# Interface mutations in a minibinder designed against a thioesterase

A loop phenylalanine, followed directly by a tyrosine that begins a helix, marks the site studied here on a thioesterase from Alphaproteobacteria. The binder has 64 residues and forms two helices joined by a short loop. All structures and effects described here come from a structural model and, though plausible, remain unverified predictions.

Target sequence: MMAVRELTDSINSVSVIAGRRRKRAGFGKGVSMKLFTYGIDIGFRHCDPAGIVFYPRYFEMMNDAIEIFFRDVVKWPFSQMHAVDRRGIPAVSINLNFAAPGRLGDRLDWQMRVIRLGKSSAVIGHQAKIGDVDVLSGDTTIVHTDLDRMSALVWTDDVRTVLAHYCDDGEGD

Starting binder sequence: MSKEEREQLLKRLEMQMKASEYFLKWLEKYSFNFSPKVLKSLEQIVKFHYKIVKEAYDYIKKNQ

Backbone model:
Amino acid sequence: MMAVRELTDSINSVSVIAGRRRKRAGFGKGVSMKLFTYGIDIGFRHCDPAGIVFYPRYFEMMNDAIEIFFRDVVKWPFSQMHAVDRRGIPAVSINLNFAAPGRLGDRLDWQMRVIRLGKSSAVIGHQAKIGDVDVLSGDTTIVHTDLDRMSALVWTDDVRTVLAHYCDDGEGD
Amino acid sequence: MSKEEREQLLKRLEMQMKASEYFLKWLEKYSFNFSPKVLKSLEQIVKFHYKIVKEAYDYIKKNQ
Repeated sequence: MMAVRELTDSINSVSVIAGRRRKRAGFGKGVSMKLFTYGIDIGFRHCDPAGIVFYPRYFEMMNDAIEIFFRDVVKWPFSQMHAVDRRGIPAVSINLNFAAPGRLGDRLDWQMRVIRLGKSSAVIGHQAKIGDVDVLSGDTTIVHTDLDRMSALVWTDDVRTVLAHYCDDGEGD
Repeated sequence: MSKEEREQLLKRLEMQMKASEYFLKWLEKYSFNFSPKVLKSLEQIVKFHYKIVKEAYDYIKKNQ
């Protein structure tokens, strides 16, 4: 039997596979590049009894961060998107890598940017930090989707324009 | 391992099992936020982890 301490620590890196992942070169930063930051106070509900964040809470935080970004920045809250417009942005790929533990009482700053913007999709980059310490990094691929047909839709011009402001090199594929 | 250390470890494992069960319910509630493939993968990862944690919990509980 694996030692329980080792088991708990060994799940610090989680990858959920939905396809190949590509990273863009990190140049092209002469133009305004926006970074969305969402703050989380780590409390008891996030942690095990040793005061360490239990890993599924990070997936919940990620989902919340994306929802809040769409609500506050894109101005397209999920309540309007899902219930009225019958559209969604389901995650089709999630990759998260955990570099350091989050602890009870820490302030986690969850940062997001658009790594790549497609016609119907976007790759959202995640970086979560406590002060200067990297806690988590990764990405989520979302697809603009018709919820009644479960088929991909091209981004509307308004949404694409907002997403492009968070993308360093825009649509430069 | 001291009795206190064993009890703390058992509480940690028990909370991980409960938090895993909560997360699986959360996934069901927010299923529209994930493709079927991602949902299945997340579910499988968490259920596998739960099984391992439960086996560890049962072992430690029996061995005092």

The binder's first helix runs from the target's Asp48 and Pro49, past Phe54, to a helical face bearing Pro56, Arg57, Phe59, Glu60 and Asn63. Its loop follows the target strand from Ala91 to Ile94, and its second helix returns over target Tyr55. All mutations are in the binder. Each variant is made from, and compared with, the current lead, which is initially the starting design.

## The target's central aromatic patch

The first variant changes isoleucine 45 to lysine in the second helix, where the isoleucine only grazes target Val14, Val16 and Tyr55. The mutation seems to leave predicted affinity intact and is not kept. Lysine just brushes Tyr55, and there is probably little packing to lose.

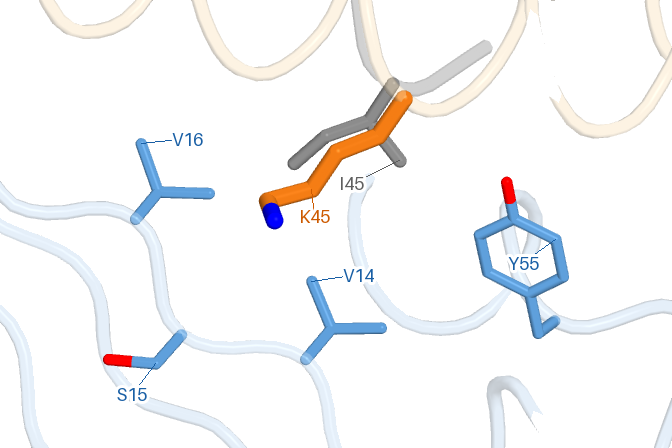
Isoleucine 45 to lysine near target Val14, Val16 and Tyr55, with the old side chain gray, the new one orange and target residues blue. In every panel, a dashed line is a polar contact in that particular model; a bond that most other predictions lack is treated as absent in the text.

The next change is serine 20 to asparagine, at a first-helix position in faint contact with target Phe54. The binder's modelled hold becomes looser. Asparagine gains a hydrogen bond to target Tyr55, but fitting a larger polar group against these rings may cost more than the bond returns.

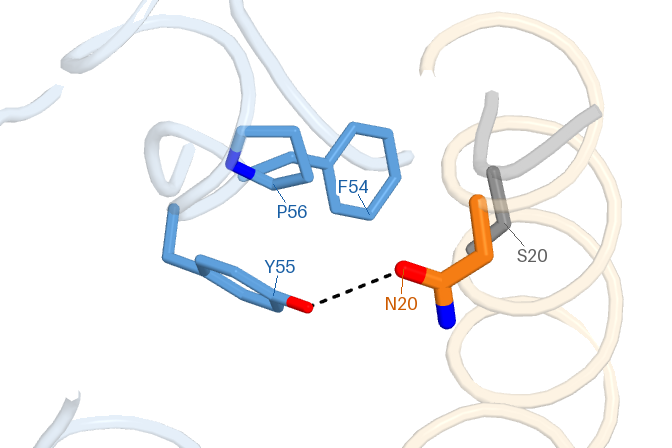
Serine 20 to asparagine beside target Phe54, Tyr55 and Pro56.

Binder Phe23, in the first helix, rests against target Pro56, Phe59 and Glu60. If phenylalanine 23 to tyrosine is introduced, binding is predicted to weaken sharply. No reliable pose emerges. Tyrosine adds only a hydroxyl, which suggests that the ring tip has no room or no partner for a polar group.

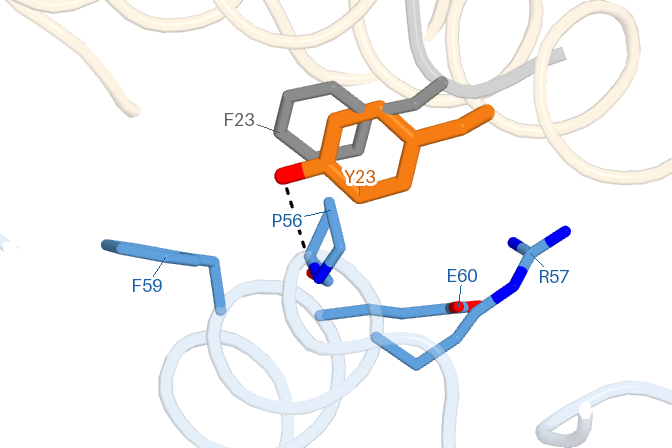
Phenylalanine 23 to tyrosine near target Pro56, Arg57, Phe59 and Glu60.

## The target's Asp48 loop and nearby contacts

One variant combines arginine 12 to histidine, tryptophan 26 to histidine and valine 46 to tryptophan. In the first helix, Arg12 forms a salt bridge with target Asp48 and lies against Pro49, while Trp26 covers target Glu60 and Asn63. Val46, in the second helix, touches target Tyr55. The combination seems to diminish predicted affinity greatly, and the binder cannot be placed with confidence. A lost charge pair, a smaller ring or crowding at Tyr55 could each be responsible.

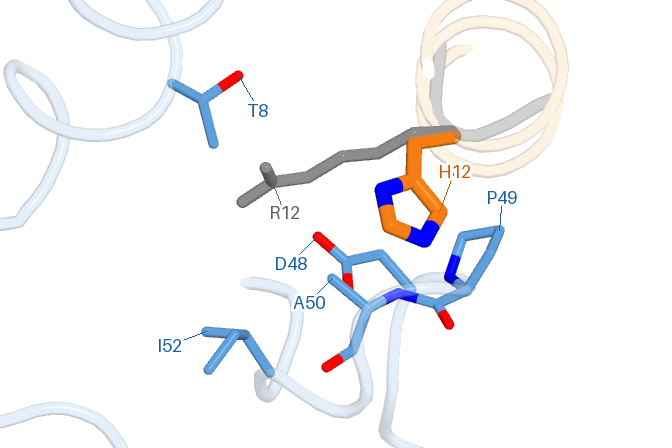
Arginine 12 to histidine, laid onto the earlier design's pose, near target Asp48, Pro49 and Ala50.

Two first-helix mutations follow: lysine 11 to alanine and glutamine 16 to histidine. The lysine skims target Pro49, and the glutamine lies against target Phe54. The computed hold is tighter, and this variant becomes the current lead. Ala11 remains marginal, whereas His16 contacts target Val4, Asp48 and Phe54 and hydrogen-bonds to Asp48. A polar ring plausibly suits a spot between an acid and an aromatic, although neither mutation is tested alone.

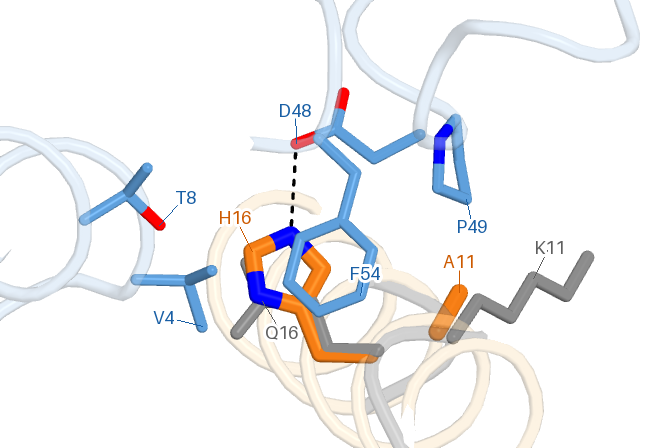
Glutamine 16 to histidine and lysine 11 to alanine near target Val4, Asp48, Pro49 and Phe54.

Arginine 12 to histidine is next paired with phenylalanine 34 to methionine. In the current lead, Arg12 bridges to target Asp48 and touches Val4, Pro49, Ala50 and the like-charged Arg5. Phe34, in the binder's loop, sits on target Ile94. With both mutations, binding is expected to weaken severely, and no dependable pose is found. Histidine is shorter than arginine and mostly neutral, so it probably cannot sustain the salt bridge, but losing the Phe34 ring may matter as much.

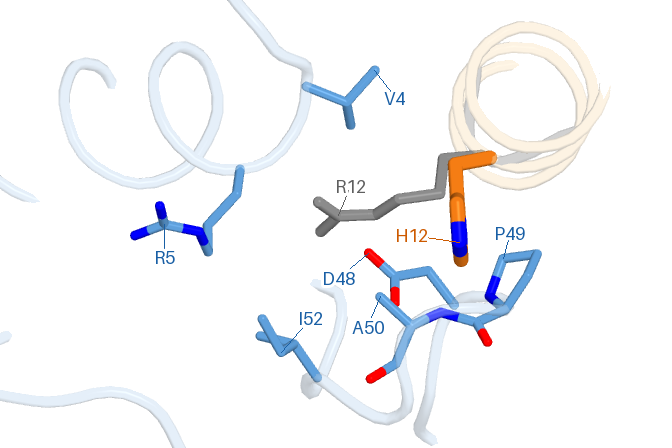
Arginine 12 to histidine, overlaid on the earlier design's pose, near target Val4, Arg5, Asp48 and Pro49.

## The target's helical face and the binder's second helix

Phenylalanine 23 to leucine alters the side chain seated on target Pro56, Phe59 and Glu60. It seems to diminish modelled affinity drastically, leaving the pose uncertain. Leucine is hydrophobic but smaller and branched, and likely cannot reproduce the flat contact of a ring.

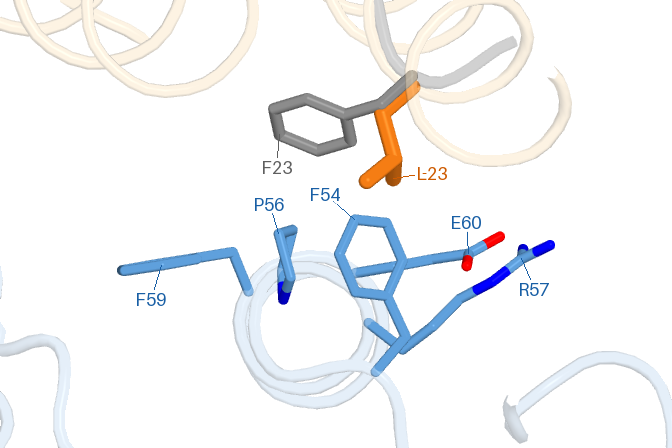
Phenylalanine 23 to leucine near target Pro56, Phe59 and Glu60.

Another variant joins histidine 16 to asparagine with phenylalanine 23 to tryptophan. His16 hydrogen-bonds to target Asp48 and touches Val4 and Phe54, while Phe23 occupies its seat on the target helix. The predicted hold is far looser, with no trustworthy pose. Asparagine offers less packing surface and tryptophan demands more room, and either could contribute.

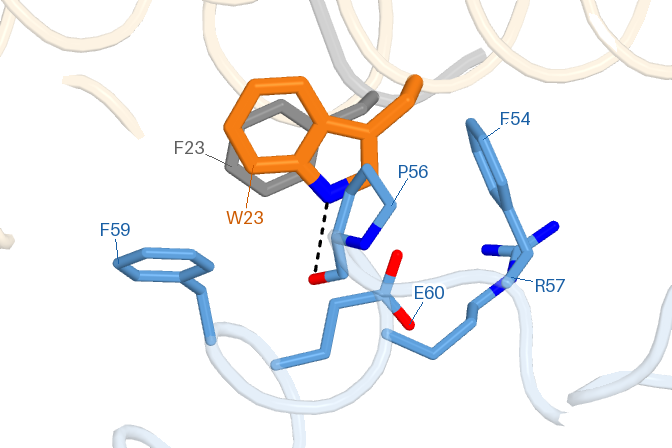
Phenylalanine 23 to tryptophan near target Phe54, Pro56, Phe59 and Glu60.

If phenylalanine 23 to tryptophan is introduced alone, again against target Pro56, Phe59 and Glu60, binding is predicted to weaken. Tryptophan keeps those contacts and adds hydrogen bonds to Glu60 and the Pro56 backbone. Elsewhere, binder Ile45 settles onto target Tyr55, but binder Ala19 loses its backbone hydrogen bond to target Arg57. The larger ring may shift the helix. The milder loss also suggests that Asn16 adds to the damage in the preceding variant.

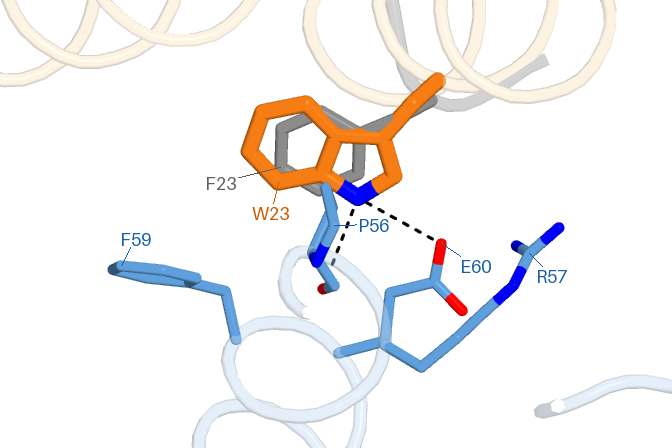
Phenylalanine 23 to tryptophan beside target Pro56, Arg57, Phe59 and Glu60.

Isoleucine 45 to methionine replaces a side chain that, in the current lead, hardly reaches target Tyr55. It seems to enhance predicted affinity and is carried forward. Methionine packs against both Tyr55 and Phe59 of the target. Lysine is also long but brings no gain here, so the benefit probably requires reach together with an uncharged, nonpolar end.

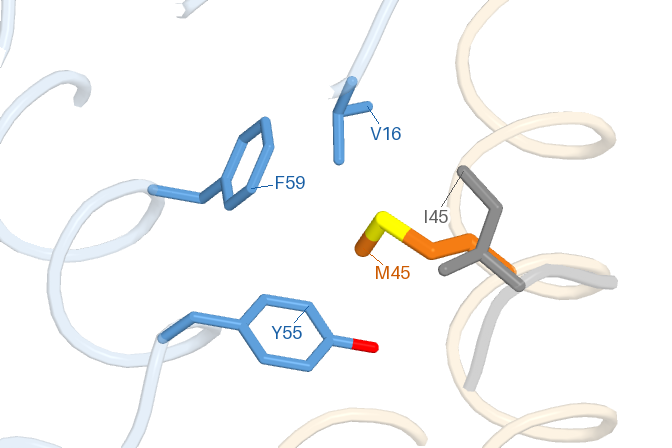
Isoleucine 45 to methionine near target Val16, Tyr55 and Phe59.

Phenylalanine 23 to tryptophan is then combined with phenylalanine 34 to methionine, changing the rings on the target's Pro56 patch and on its Ile94. The modelled hold is much looser, and no convincing pose results. Tryptophan alone cost less in the previous lead, which casts suspicion on Met34 without isolating it.

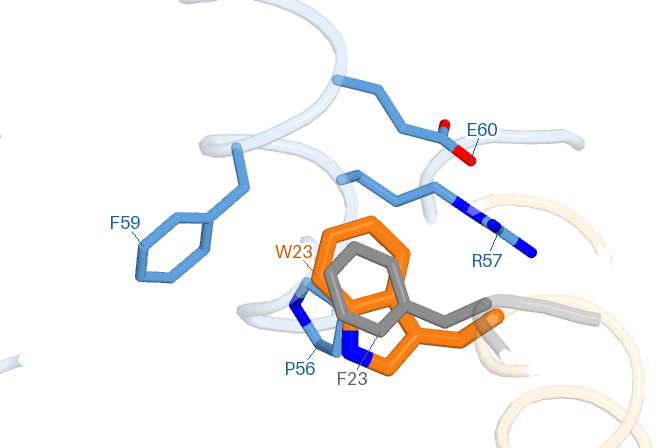
Phenylalanine 23 to tryptophan with target Pro56, Arg57, Phe59 and Glu60.

The next variant carries methionine 17 to valine, histidine 49 to isoleucine and lysine 54 to glutamine. Of these binder residues, only His49 in the second helix steadily touches the target, at Ile11, Phe54 and Tyr55. With all three mutations, binding is expected to weaken. Ile49 keeps Ile11 and Tyr55 but loses Phe54, and binder Arg12 stops packing against target Asp48. The missing ring is a plausible cause, though the other two mutations, still out of contact, could affect the helices themselves.

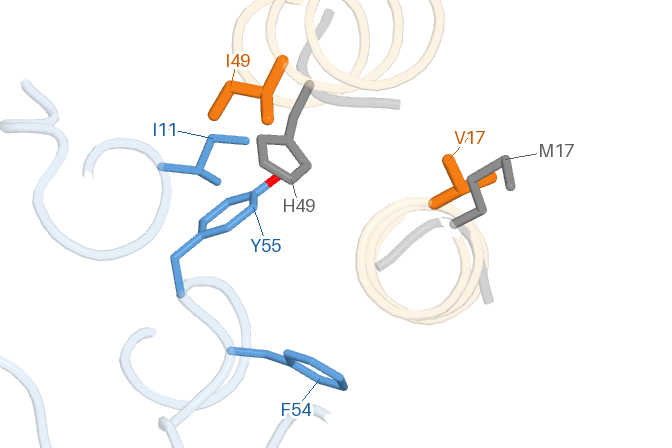
Histidine 49 to isoleucine and methionine 17 to valine, with target Ile11, Phe54 and Tyr55.

Glutamate 55 to arginine reverses a second-helix charge that has no lasting target contact. It seems to leave computed affinity intact and is not retained. The arginine also stays clear of the target, which likely explains the result, although binder Ser35 gains a hydrogen bond to the backbone of target Ala91.

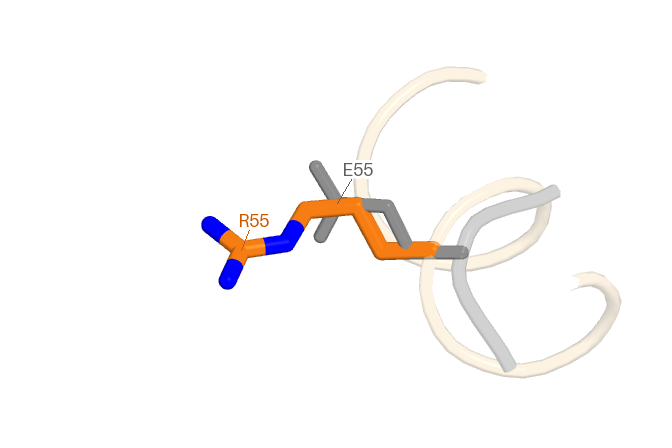
Glutamate 55 to arginine, with no target residue close enough to be drawn.

## The target's strand edge and contacts along the first helix

Methionine 15 to serine, phenylalanine 32 to methionine and serine 35 to glycine are made together. Met15 rests on target Pro49, and Phe32, near the end of the first helix, grazes target Pro90. Ser35, in the loop, touches target Val92 and shares a backbone hydrogen bond with Ala91. The predicted hold is tighter, and all three mutations enter the current lead.

Ser15 still meets Pro49, Met32 reaches target His82, and Gly35 keeps the backbone bond while giving up Val92. Binder Leu13, His16 and Val38 gain contacts with target Val4, Thr8 and Ser93, respectively. Less bulk may let the binder sit closer, but no single mutation can be credited.

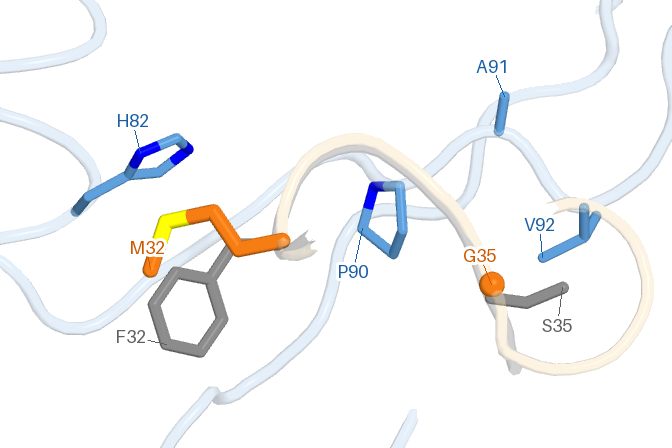
Serine 35 to glycine and phenylalanine 32 to methionine near target His82, Pro90, Ala91 and Val92.

If methionine 32 to leucine is introduced at the contact with target His82, binding is predicted to stay about the same, so methionine remains. Leucine touches His82 and also target Leu147, while binder Asn33 gains packing on target Asn63. Either aliphatic side chain apparently serves here.

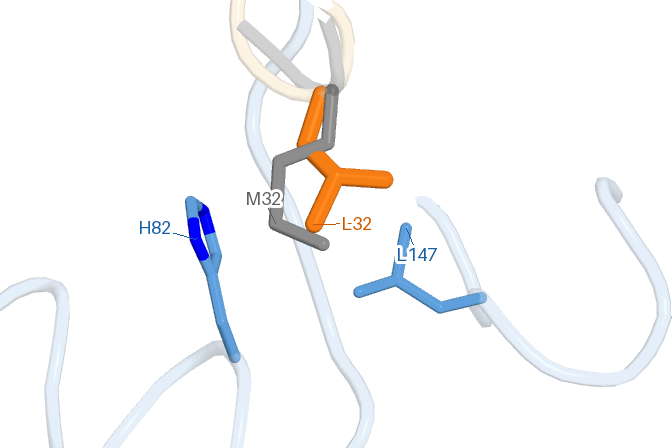
Methionine 32 to leucine beside target His82 and Leu147.

Alanine 19 to glycine removes a first-helix methyl group that lies on target Phe54, at a residue whose backbone hydrogen-bonds to target Arg57. The mutation seems to enhance modelled affinity and is adopted. Glycine preserves the hydrogen bond and loses the Phe54 contact. These contacts do not explain the gain, though a closer approach of the helix is possible.

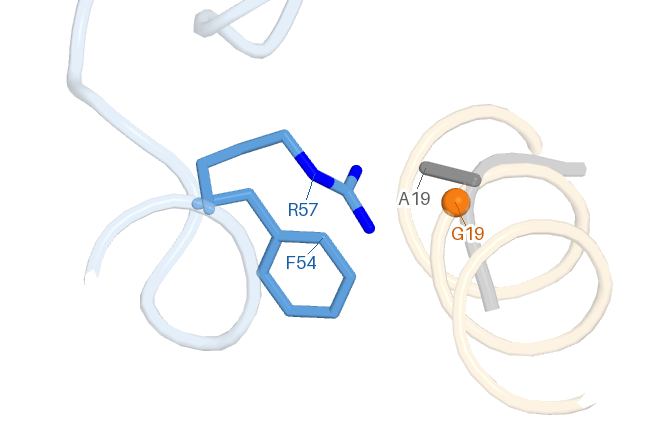
Alanine 19 to glycine near target Phe54 and Arg57.

A further variant combines leucine 13 to methionine, tyrosine 22 to glutamine and phenylalanine 34 to methionine. Leu13 brushes target Ile11, Tyr22 lies on target Arg57 and Glu60, and Phe34 contacts target Asn63 and Ile94. The computed hold is far looser, and the binder has no reliable placement. Every variant containing Met34 shows a large predicted loss, suggesting that the ring supports the loop against the strand, but each also carries other mutations.

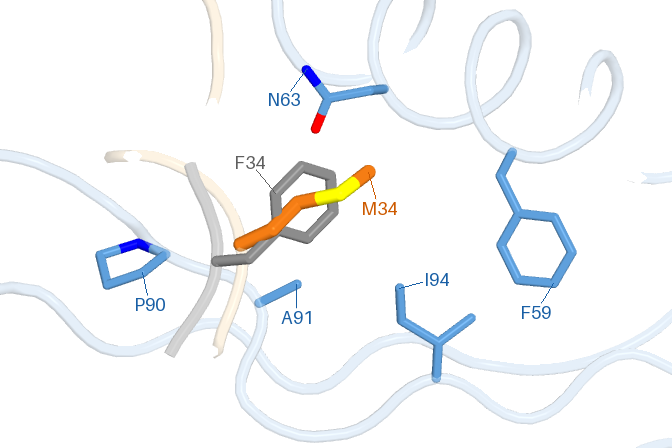
Phenylalanine 34 to methionine near target Phe59, Asn63, Ala91 and Ile94.

Binder Leu9, early in the first helix, touches target Val4. With leucine 9 to phenylalanine, binding is expected to stay about the same, and the current lead stands. The ring contacts Val4 and also target Arg5, but extra surface at this edge probably adds little.

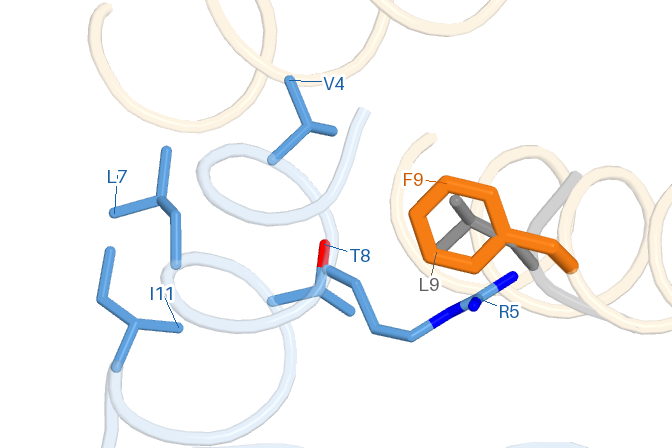
Leucine 9 to phenylalanine near target Val4, Arg5 and Thr8.

Tyrosine 22 to glutamate is paired with valine 38 to alanine. Tyr22 covers target Arg57 and Glu60, while Val38, in the second helix, lies along target Val92, Ser93 and Ile94. The pair seems to leave predicted affinity intact and is not kept. Glu22 forms a salt bridge with Arg57, and Ala38 retains only Val92. The charge pair may offset the lost packing, or both positions may simply be tolerant.

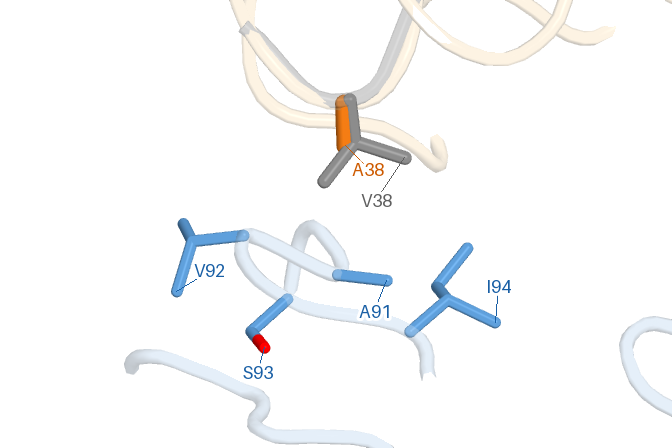
Valine 38 to alanine along target Ala91, Val92, Ser93 and Ile94.

## The interface as a whole

The best design is the lead established by alanine 19 to glycine, which also carries Ala11, Ser15, His16, Met32, Gly35 and Met45. It is predicted to bind far better than the starting design, with a confidently modelled interface.

Final binder sequence: MSKEEREQLLARLESHMKGSEYFLKWLEKYSMNFGPKVLKSLEQMVKFHYKIVKEAYDYIKKNQ

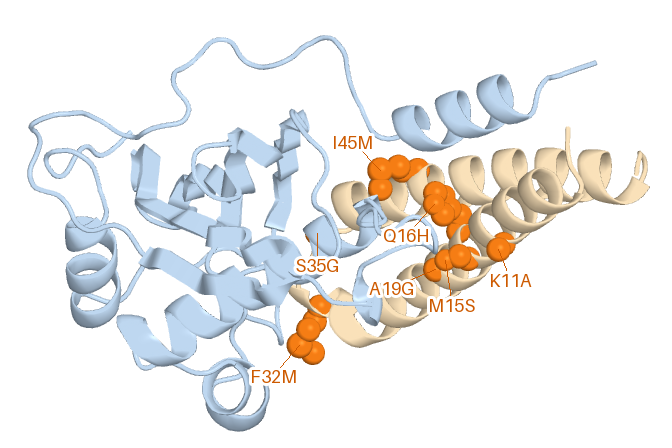
The whole final complex, with the target pale blue, the binder pale orange and side chains that differ from the start shown as orange spheres.

At the center of the site, the predictions favor phenylalanine at binder position 23 against target Pro56, Phe59 and Glu60, and methionine at 45 against target Tyr55 and Phe59. They favor small residues nearby, with glycine at 19 and serine over asparagine at 20.

On evidence from combined mutations, they also favor Arg12 and His16 as partners for target Asp48, His49 against target Phe54 and Tyr55, and Phe34 on target Ile94. Binder Asn33 and Gly35 hold the strand through backbone hydrogen bonds to target Ala91. Binder Trp26 covers target Glu60 and Asn63, though its contribution is not isolated. Positions 9, 32 and 55 tolerate the alternatives tried, as do 22 and 38 when changed together to glutamate and alanine.

The predictions argue most clearly against tyrosine, leucine or tryptophan at position 23, and more tentatively against histidine at 12, asparagine at 16 and methionine at 34. Around the target's aromatic patch, they favor a close nonpolar fit over larger side chains that add hydrogen bonds.